Researcher: The target is the bacillithiol system redox-active protein YtxJ from a Planctomycetota bacterium, and its site spans helices and loops.

Target: MHRAATTEADLEQLIAGSDPAWVFKHSNTCPISSAAFDEFQSYLDTRPDDQAVVVVVQTQRPLSNWIATRLKHTHQSPQVFLVRSGTVLWSASHWSITAAALITARQAAGK

Starting 90-residue minibinder: SRRARRRRVRRVRAEMSRLFRSGPFGASPEEIERLAAARTAESEPLKAAADALGRYFDFVEAVEAGDDEEADEVGDAVERKIAELRRRYR

Backbone model:
Amino acid sequence: MHRAATTEADLEQLIAGSDPAWVFKHSNTCPISSAAFDEFQSYLDTRPDDQAVVVVVQTQRPLSNWIATRLKHTHQSPQVFLVRSGTVLWSASHWSITAAALITARQAAGK
Amino acid sequence: SRRARRRRVRRVRAEMSRLFRSGPFGASPEEIERLAAARTAESEPLKAAADALGRYFDFVEAVEAGDDEEADEVGDAVERKIAELRRRYR
């Protein structure tokens, strides 16, 4: 299950951690983002031990902008990152966010 | 300025619409949005168009939020994406 991030410190702890973790940037007014979020939730249901955080762009804009700077990826929504040890292992946005792609990316990260 | 960024939004929308009506796309931005939301855009050109449209919405949202730095960065990215699509699907 995913968690809502509330601070940069929360996100930094997740990004810097030694286990793979998901960061999802969500737009709560966009049908494309809603469809991608459904894919992400379906994926997480099959991997309950995966760590995941969702950032809603409309209500957490400073945090969303911090992610773009911290991970060196231009802002998109929807946008998802797989991170570990301070680096981006894989990312996707918009149409590319599918349960199949998430499964593949997670398998490539190991463990 | 805000007025200049809104003019840029309109220019990018017009350019994107012109691109989408021609070549292998053959669809309006509105049609592409529906296909993307329903996950039924099945051709590679349509999938690429849906991605460009998503970048455009990110640009509009940043401009409307008054997030000038993000608007400039995302605006540059969507223009680069449009140029890429024009080259790829010429």
């Amino acid at each position: 299950m995913h968690r809502a991030a509330t601070t940069e410190a929360d996100l930094e702890q997740l990004i810097a951690g030694s286990d793979p973790a998901w960061v999802f940037k969500h737009s709560n007014t966009c049908p494309i983002s809603s469809a991608a979020f459904d894919e992400f939730q379906s994926y997480l249901d099959t991997r309950p031990d995966d760590q995941a955080v969702v950032v809603v762009v409309q209500t957490q804009r400073p945090l969303s902008n911090w992610i773009a700077t911290r991970l060196k990826h231009t802002h998109q929504s929807p946008q998802v990152f797989l991170v570990r040890s301070g680096t981006v292992l894989w990312s996707a946005s918009h149409w590319s966010i599918t349960a199949a792609a998430l499964i593949t990316a997670r398998q490539a990260a190991g463990k | 300025s805000r007025r200049a960024r809104r003019r840029r939004v309109r220019r990018v929308r017009a350019e994107m619409s012109r691109l989408f009506r021609s070549g292998p796309f053959g669809a309006s931005p509105e049609e592409i949005e529906r296909l993307a939301a329903a996950r039924t855009a099945e051709s590679e050109p349509l999938k690429a168009a849906a991605d460009a449209l998503g970048r455009y919405f990110d640009f509009v949202e940043a401009v409307e939020a008054g997030d000038d730095e993000e608007a400039d960065e995302v605006g540059d990215a969507v223009e680069r994406k449009i140029a890429e699509l024009r080259r790829r699907y010429r």

Modeller: The site includes the target's polar Gln58, Arg61 and Asn65, its His75 to Ser77 loop, and its Ile32, His94 and Trp95. Every structure and binding verdict here comes from computation rather than experiment.

Researcher: Does D58P/A77I give the target a stronger partner than the parent, meaning the best design so far? Binder Asp58 hydrogen-bonds to target Ser77 and His94, while Ala77 grazes target Thr74.

Modeller: No, a far weaker one is predicted, with no reliable pose. Proline probably disrupts helix 3 and forfeits those bonds.

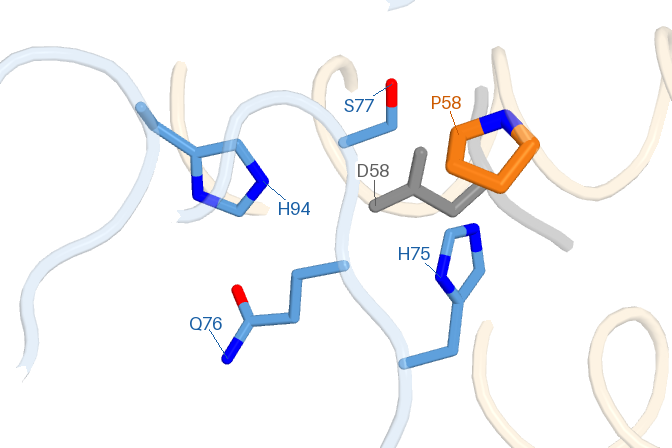
D58P beside target His75, Gln76, Ser77 and His94, with the old side chain gray, the new orange and target residues blue. The close-ups each come from a single predicted structure, whose polar contacts are dashed; some don't hold up in repeat predictions, and the text doesn't count them.

Researcher: Would you expect R55A/E61D/E70A to help engagement? Binder Arg55 brushes target Gln76 and His94, Glu61 bonds to target Gln58 and Arg61, and Glu70 rests against target His75.

Modeller: Yes, it should help, and this mutant becomes the parent. Asp61 keeps the hydrogen bond and salt bridge, while the alanines make little contact, leaving the gain unexplained.

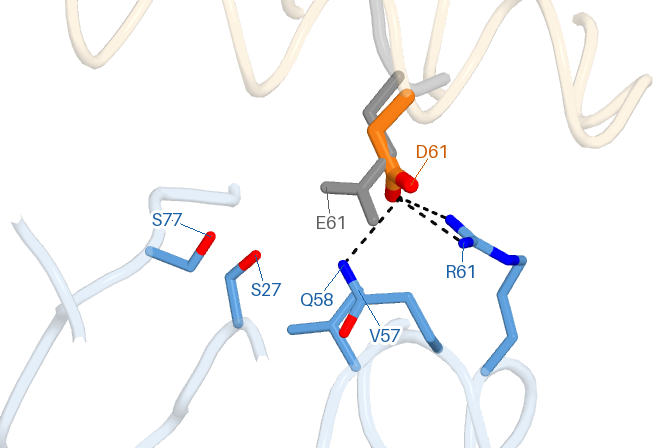
E61D near target Gln58 and Arg61.

Researcher: Is D51P/F57L/E73N worse at binding? Binder Asp51 hydrogen-bonds to target His94, while Phe57 and Glu73 skim target Cys30 and Thr74, respectively.

Modeller: Yes, far worse in prediction, with no dependable placement. Proline lacks a backbone amide hydrogen and may break helix 3.

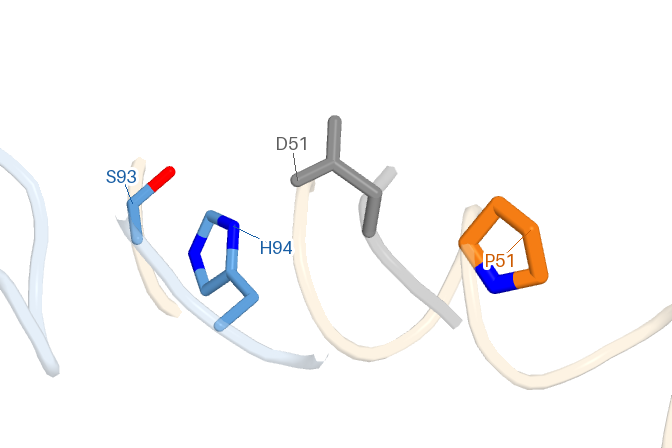
D51P near target Ser93 and His94.

Researcher: What's the binding outcome of D67E/K81I? Binder loop residue Asp67 contacts target Arg61 and hydrogen-bonds to target Asn65; Lys81 grazes target Gln76.

Modeller: A predicted reduction. Glu67 preserves those contacts and Ile81 makes no lasting ones. Binder Asp51 trades target His94 for the Trp95 backbone, and Asp61 loses its bond to target Gln58, perhaps loosening the fit.

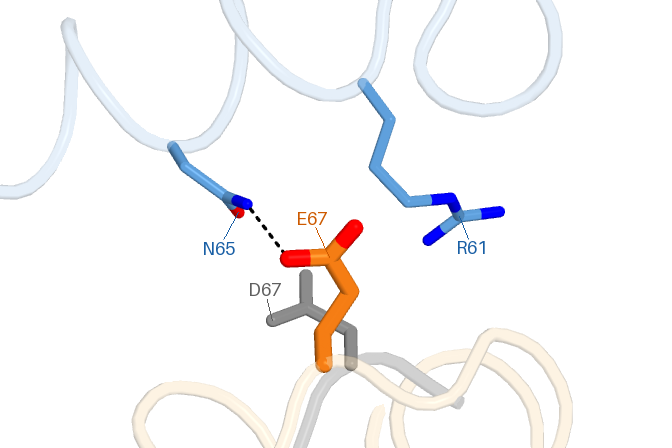
D67E beside target Arg61 and Asn65.

Researcher: Could you check whether D61P/D67F makes a stronger partner? Both binder aspartates contact target Arg61, and they hydrogen-bond to target Gln58 and Asn65, respectively.

Modeller: It is modelled as a much weaker one, without a trustworthy pose. Losing both acids and putting proline into a helix could each contribute.

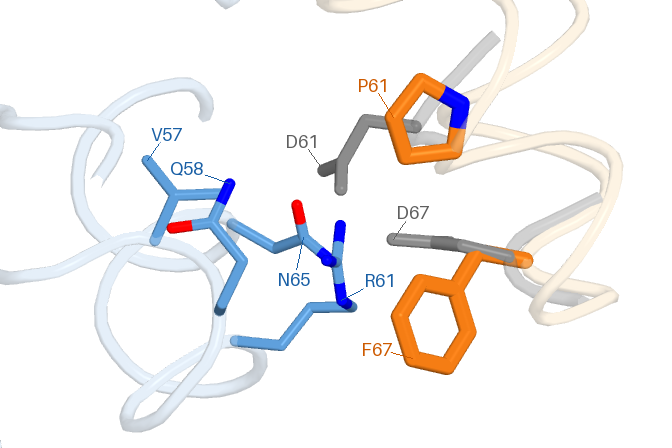
D61P/D67F laid onto the earlier pose, near target Gln58, Arg61 and Asn65.

Researcher: Should D61E/A70Q help engagement? Binder Asp61 bonds to target Gln58 and Arg61, while Ala70, in helix 4, just reaches target Asn65.

Modeller: Yes, it is expected to help, and it becomes the parent. Glu61 keeps those bonds, and Gln70 hydrogen-bonds to target Arg61 and Asn65 while leaning on His75. An amide both donates and accepts hydrogen bonds, which plausibly suits this patch. Binder Ala36 and Ala50 also meet target Trp95, and Gly54's backbone bonds to target His94.

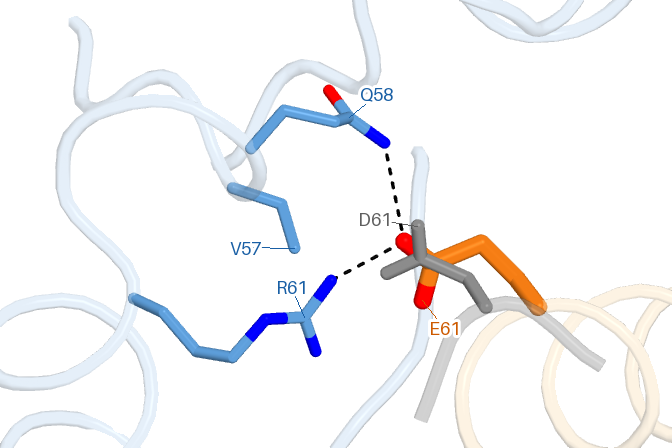
D61E beside target Val57, Gln58 and Arg61.

Researcher: Is D51E/A55Q worse than that parent? In helix 3, binder Asp51 hydrogen-bonds to target His94, which Ala55 brushes.

Modeller: No, it's predicted to be better, and both substitutions carry forward. Glu51 and Gln55 only graze the target, and binder Arg39 loses its bond to target Ile97's backbone, so the contacts don't explain it.

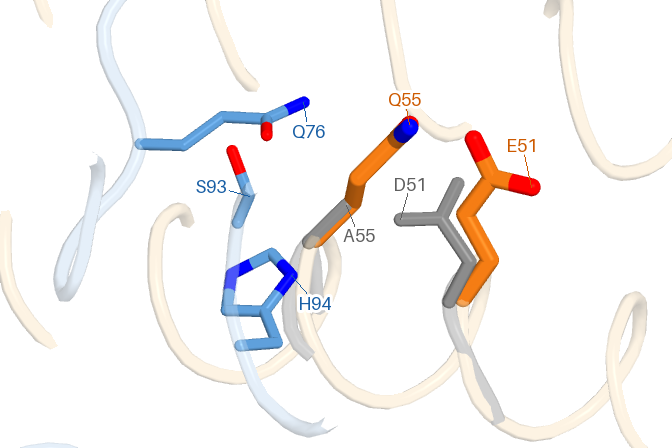
D51E/A55Q near target Gln76, Ser93 and His94.

Researcher: What does A37Y/R39L do to binding? Binder Ala37 skims target Trp95, while loop residue Arg39 salt-bridges target Glu39 and lies against target Thr98.

Modeller: It brings a large computed reduction. Tyr37 settles against target Trp95, but Leu39 finds no stable contact. The lost charge pairing may outweigh the added packing.

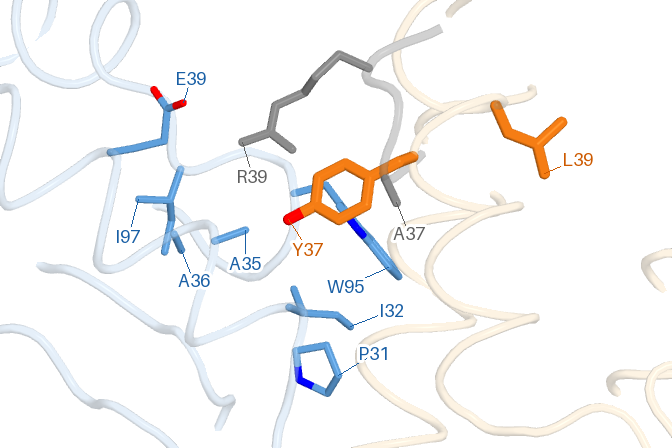
A37Y/R39L near target Ile32, Glu39 and Trp95.

Researcher: Does A37K/R39Y/E61S give a stronger partner? It changes those same binder residues, plus Glu61, which bonds to target Gln58 and Arg61.

Modeller: No, a far weaker one is expected. Lys37 grazes target Trp95, Tyr39 contacts target Trp95 and Thr98, and Ser61 disengages. Losing salt bridges at both ends of the site is a likely cause.

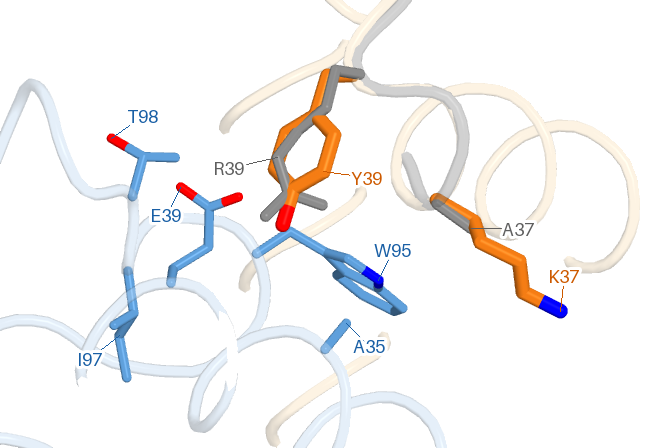
R39Y/A37K near target Glu39, Trp95 and Thr98.

Researcher: Would you expect E51I/D58N/Q70I to help? Binder Glu51 brushes target His94, Asp58 bonds to target Ser77 and His94, and Gln70 to target Arg61 and Asn65.

Modeller: No, it should greatly hinder engagement. Ile51 meets target Trp95 and Asn58 retains the hydrogen bonding, but Ile70 merely rests against target Asn65 and His75. The missing amide at 70 or charge at 58 could be responsible.

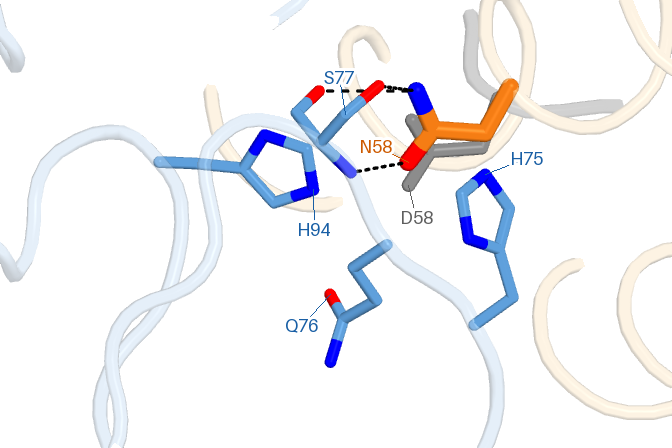
D58N beside target Gln76, Ser77 and His94.

Researcher: Is L53F/E61D worse at binding? Binder Leu53 sits against target Trp95, and Glu61 pairs with target Gln58 and Arg61.

Modeller: Yes, far worse as modelled. Asp61 keeps its bonds, but Phe53 loses contact, and binder Gly54 releases target His94. Since Asp61 also appears in an improved mutant, I suspect the bulky ring, though nothing isolates it.

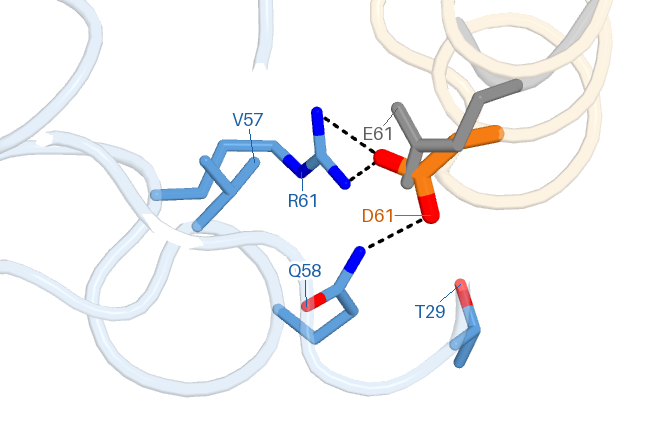
E61D near target Thr29, Gln58 and Arg61.

Researcher: What's the outcome of E33M/E61L? Binder Glu33, in helix 2, contacts target Trp95, and Glu61 has those same polar partners.

Modeller: A large predicted reduction. The binder shifts, with Met33 against target Pro31 and Ile32 and Leu61 hardly engaged. Leucine cannot replace the acid's bonds, and reduced packing around target Trp95 probably adds to the cost.

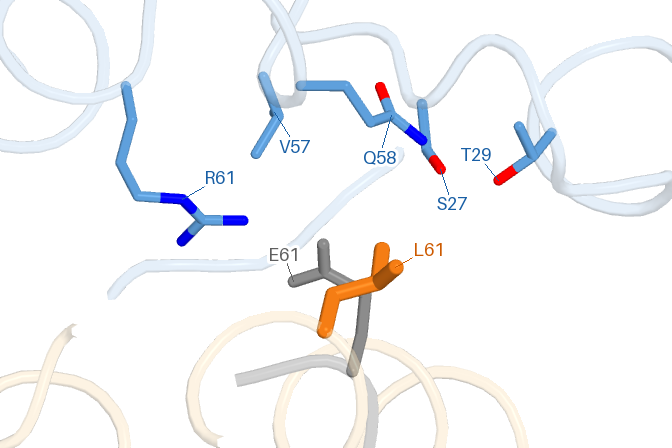
E61L near target Ser27, Thr29, Gln58 and Arg61.

Researcher: Does A36W/G54S make a stronger partner? Binder Ala36 lies against target Trp95, and Gly54's backbone bonds to target His94.

Modeller: No, a much weaker one in prediction. Both new residues contact target Ile32 and His94, and Ser54 forms hydrogen bonds, but the pose moves and binder Glu33 and Ala50 leave target Trp95. Larger side chains may not fit the parent's arrangement.

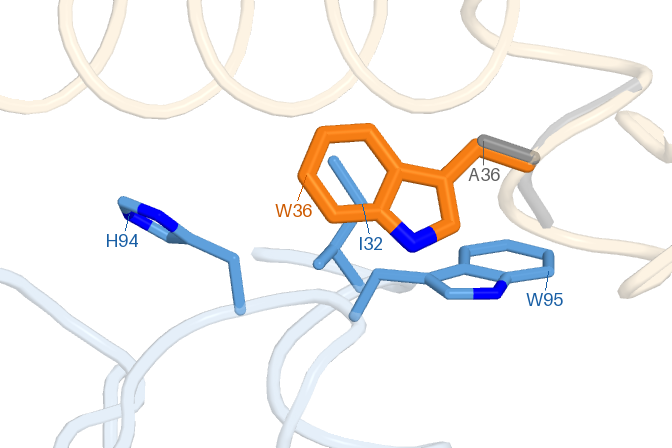
A36W near target Ile32, His94 and Trp95, with the old binder laid onto the new pose.

Researcher: Should E61D/Q70E help engagement? Binder Glu61 and Gln70 share target Arg61 and also bond to target Gln58 and Asn65, respectively.

Modeller: No, it is expected to hinder it severely. Both acids salt-bridge target Arg61, but position 70 loses target Asn65 and His75, and helix 2 loses packing against target Trp95. Extra charge seems a poor replacement for the amide.

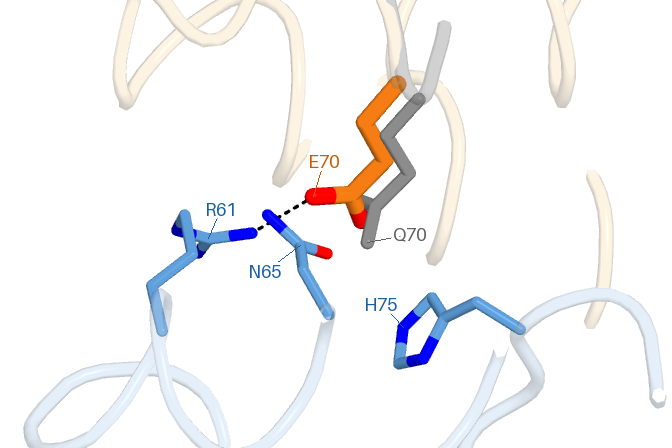
Q70E beside target Arg61, Asn65 and His75.

Researcher: Is A37Y/A50I worse than the parent? Binder Ala37 grazes target Trp95, and Ala50 packs against it.

Modeller: Yes, it's predicted to be worse. Both replacements contact that tryptophan, and Tyr37 adds target Pro31 and Ile32, bonding to the latter's backbone. Binder Glu33 loses the tryptophan, but the contacts offer no clear explanation.

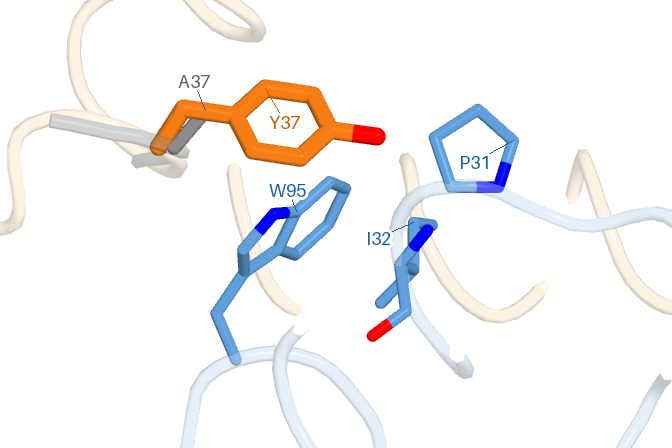
A37Y beside target Pro31, Ile32 and Trp95.

Researcher: What's the binding outcome of E33M/E61Y? Binder Glu33 touches target Trp95, and Glu61 bonds to target Gln58 and Arg61.

Modeller: A steep computed reduction, with no credible pose. Tyrosine cannot supply the salt bridge, which may be part of the reason.

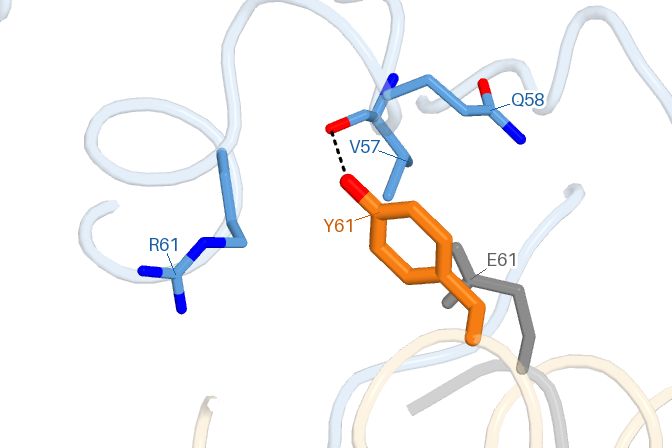
E61Y near target Val57, Gln58 and Arg61.

Researcher: Does A36E/D58G/A65E give a stronger partner? Binder Ala36 contacts target Trp95, Asp58 bonds to target Ser77 and His94, and Ala65 skims target Arg61.

Modeller: No, a far weaker one is predicted, and its placement is uncertain. Glycine removes the bonding side chain and may loosen helix 3.

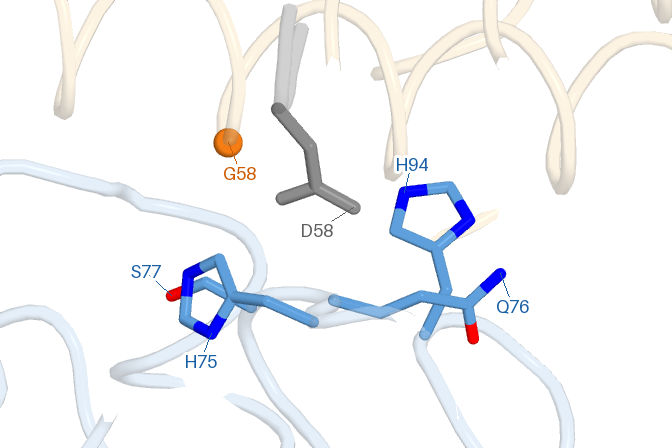
D58G near target Gln76, Ser77 and His94.

Researcher: Would you expect A36F/D58L/A77Q to help? Binder Ala36 and Asp58 have those same contacts, and Ala77 brushes target Thr74.

Modeller: No, it should hinder engagement greatly, and no convincing pose emerges. Leucine's side chain cannot hydrogen-bond, and phenylalanine may crowd target Trp95.

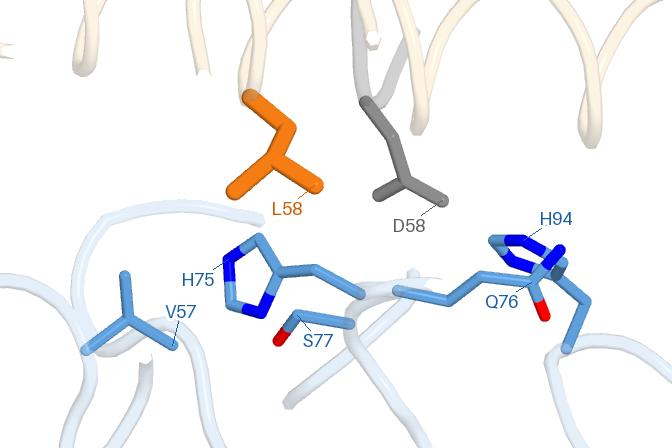
D58L near target His75, Gln76, Ser77 and His94.

Researcher: Which design comes out best overall?

Modeller: The one carrying D51E/R55Q/E70Q relative to the start. It is predicted to bind far better than the starting design, with a confidently modelled interface.

Final sequence: SRRARRRRVRRVRAEMSRLFRSGPFGASPEEIERLAAARTAESEPLKAAAEALGQYFDFVEAVEAGDDEQADEVGDAVERKIAELRRRYR

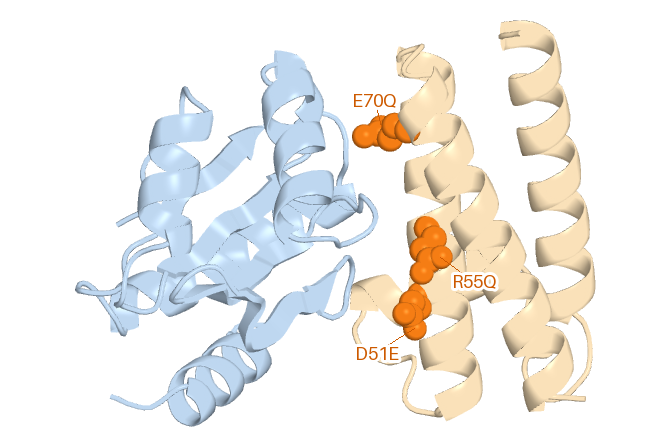
The final complex, with the target pale blue, the binder pale orange and side chains that differ from the start as orange spheres.

Researcher: What does this target want from a binder?

Modeller: The predictions favor polar anchors on the binder: Asp58 for target Ser77 and His94, an acid at 61 for target Gln58 and Arg61, and Asp67 with the Gln70 amide for target Arg61 and Asn65. Binder Arg39 supplies a positive charge opposite target Glu39.

They also favor surrounding target Trp95 with binder Glu33, Ala36, Ala50, Leu53 and Phe57, while keeping binder positions 36, 50 and 54 small. They disfavor proline in helix 3, hydrophobic replacements for the anchors, and extra bulk around the tryptophan, even when it adds contacts. Every mutant combines substitutions, so these single-position preferences remain inferences.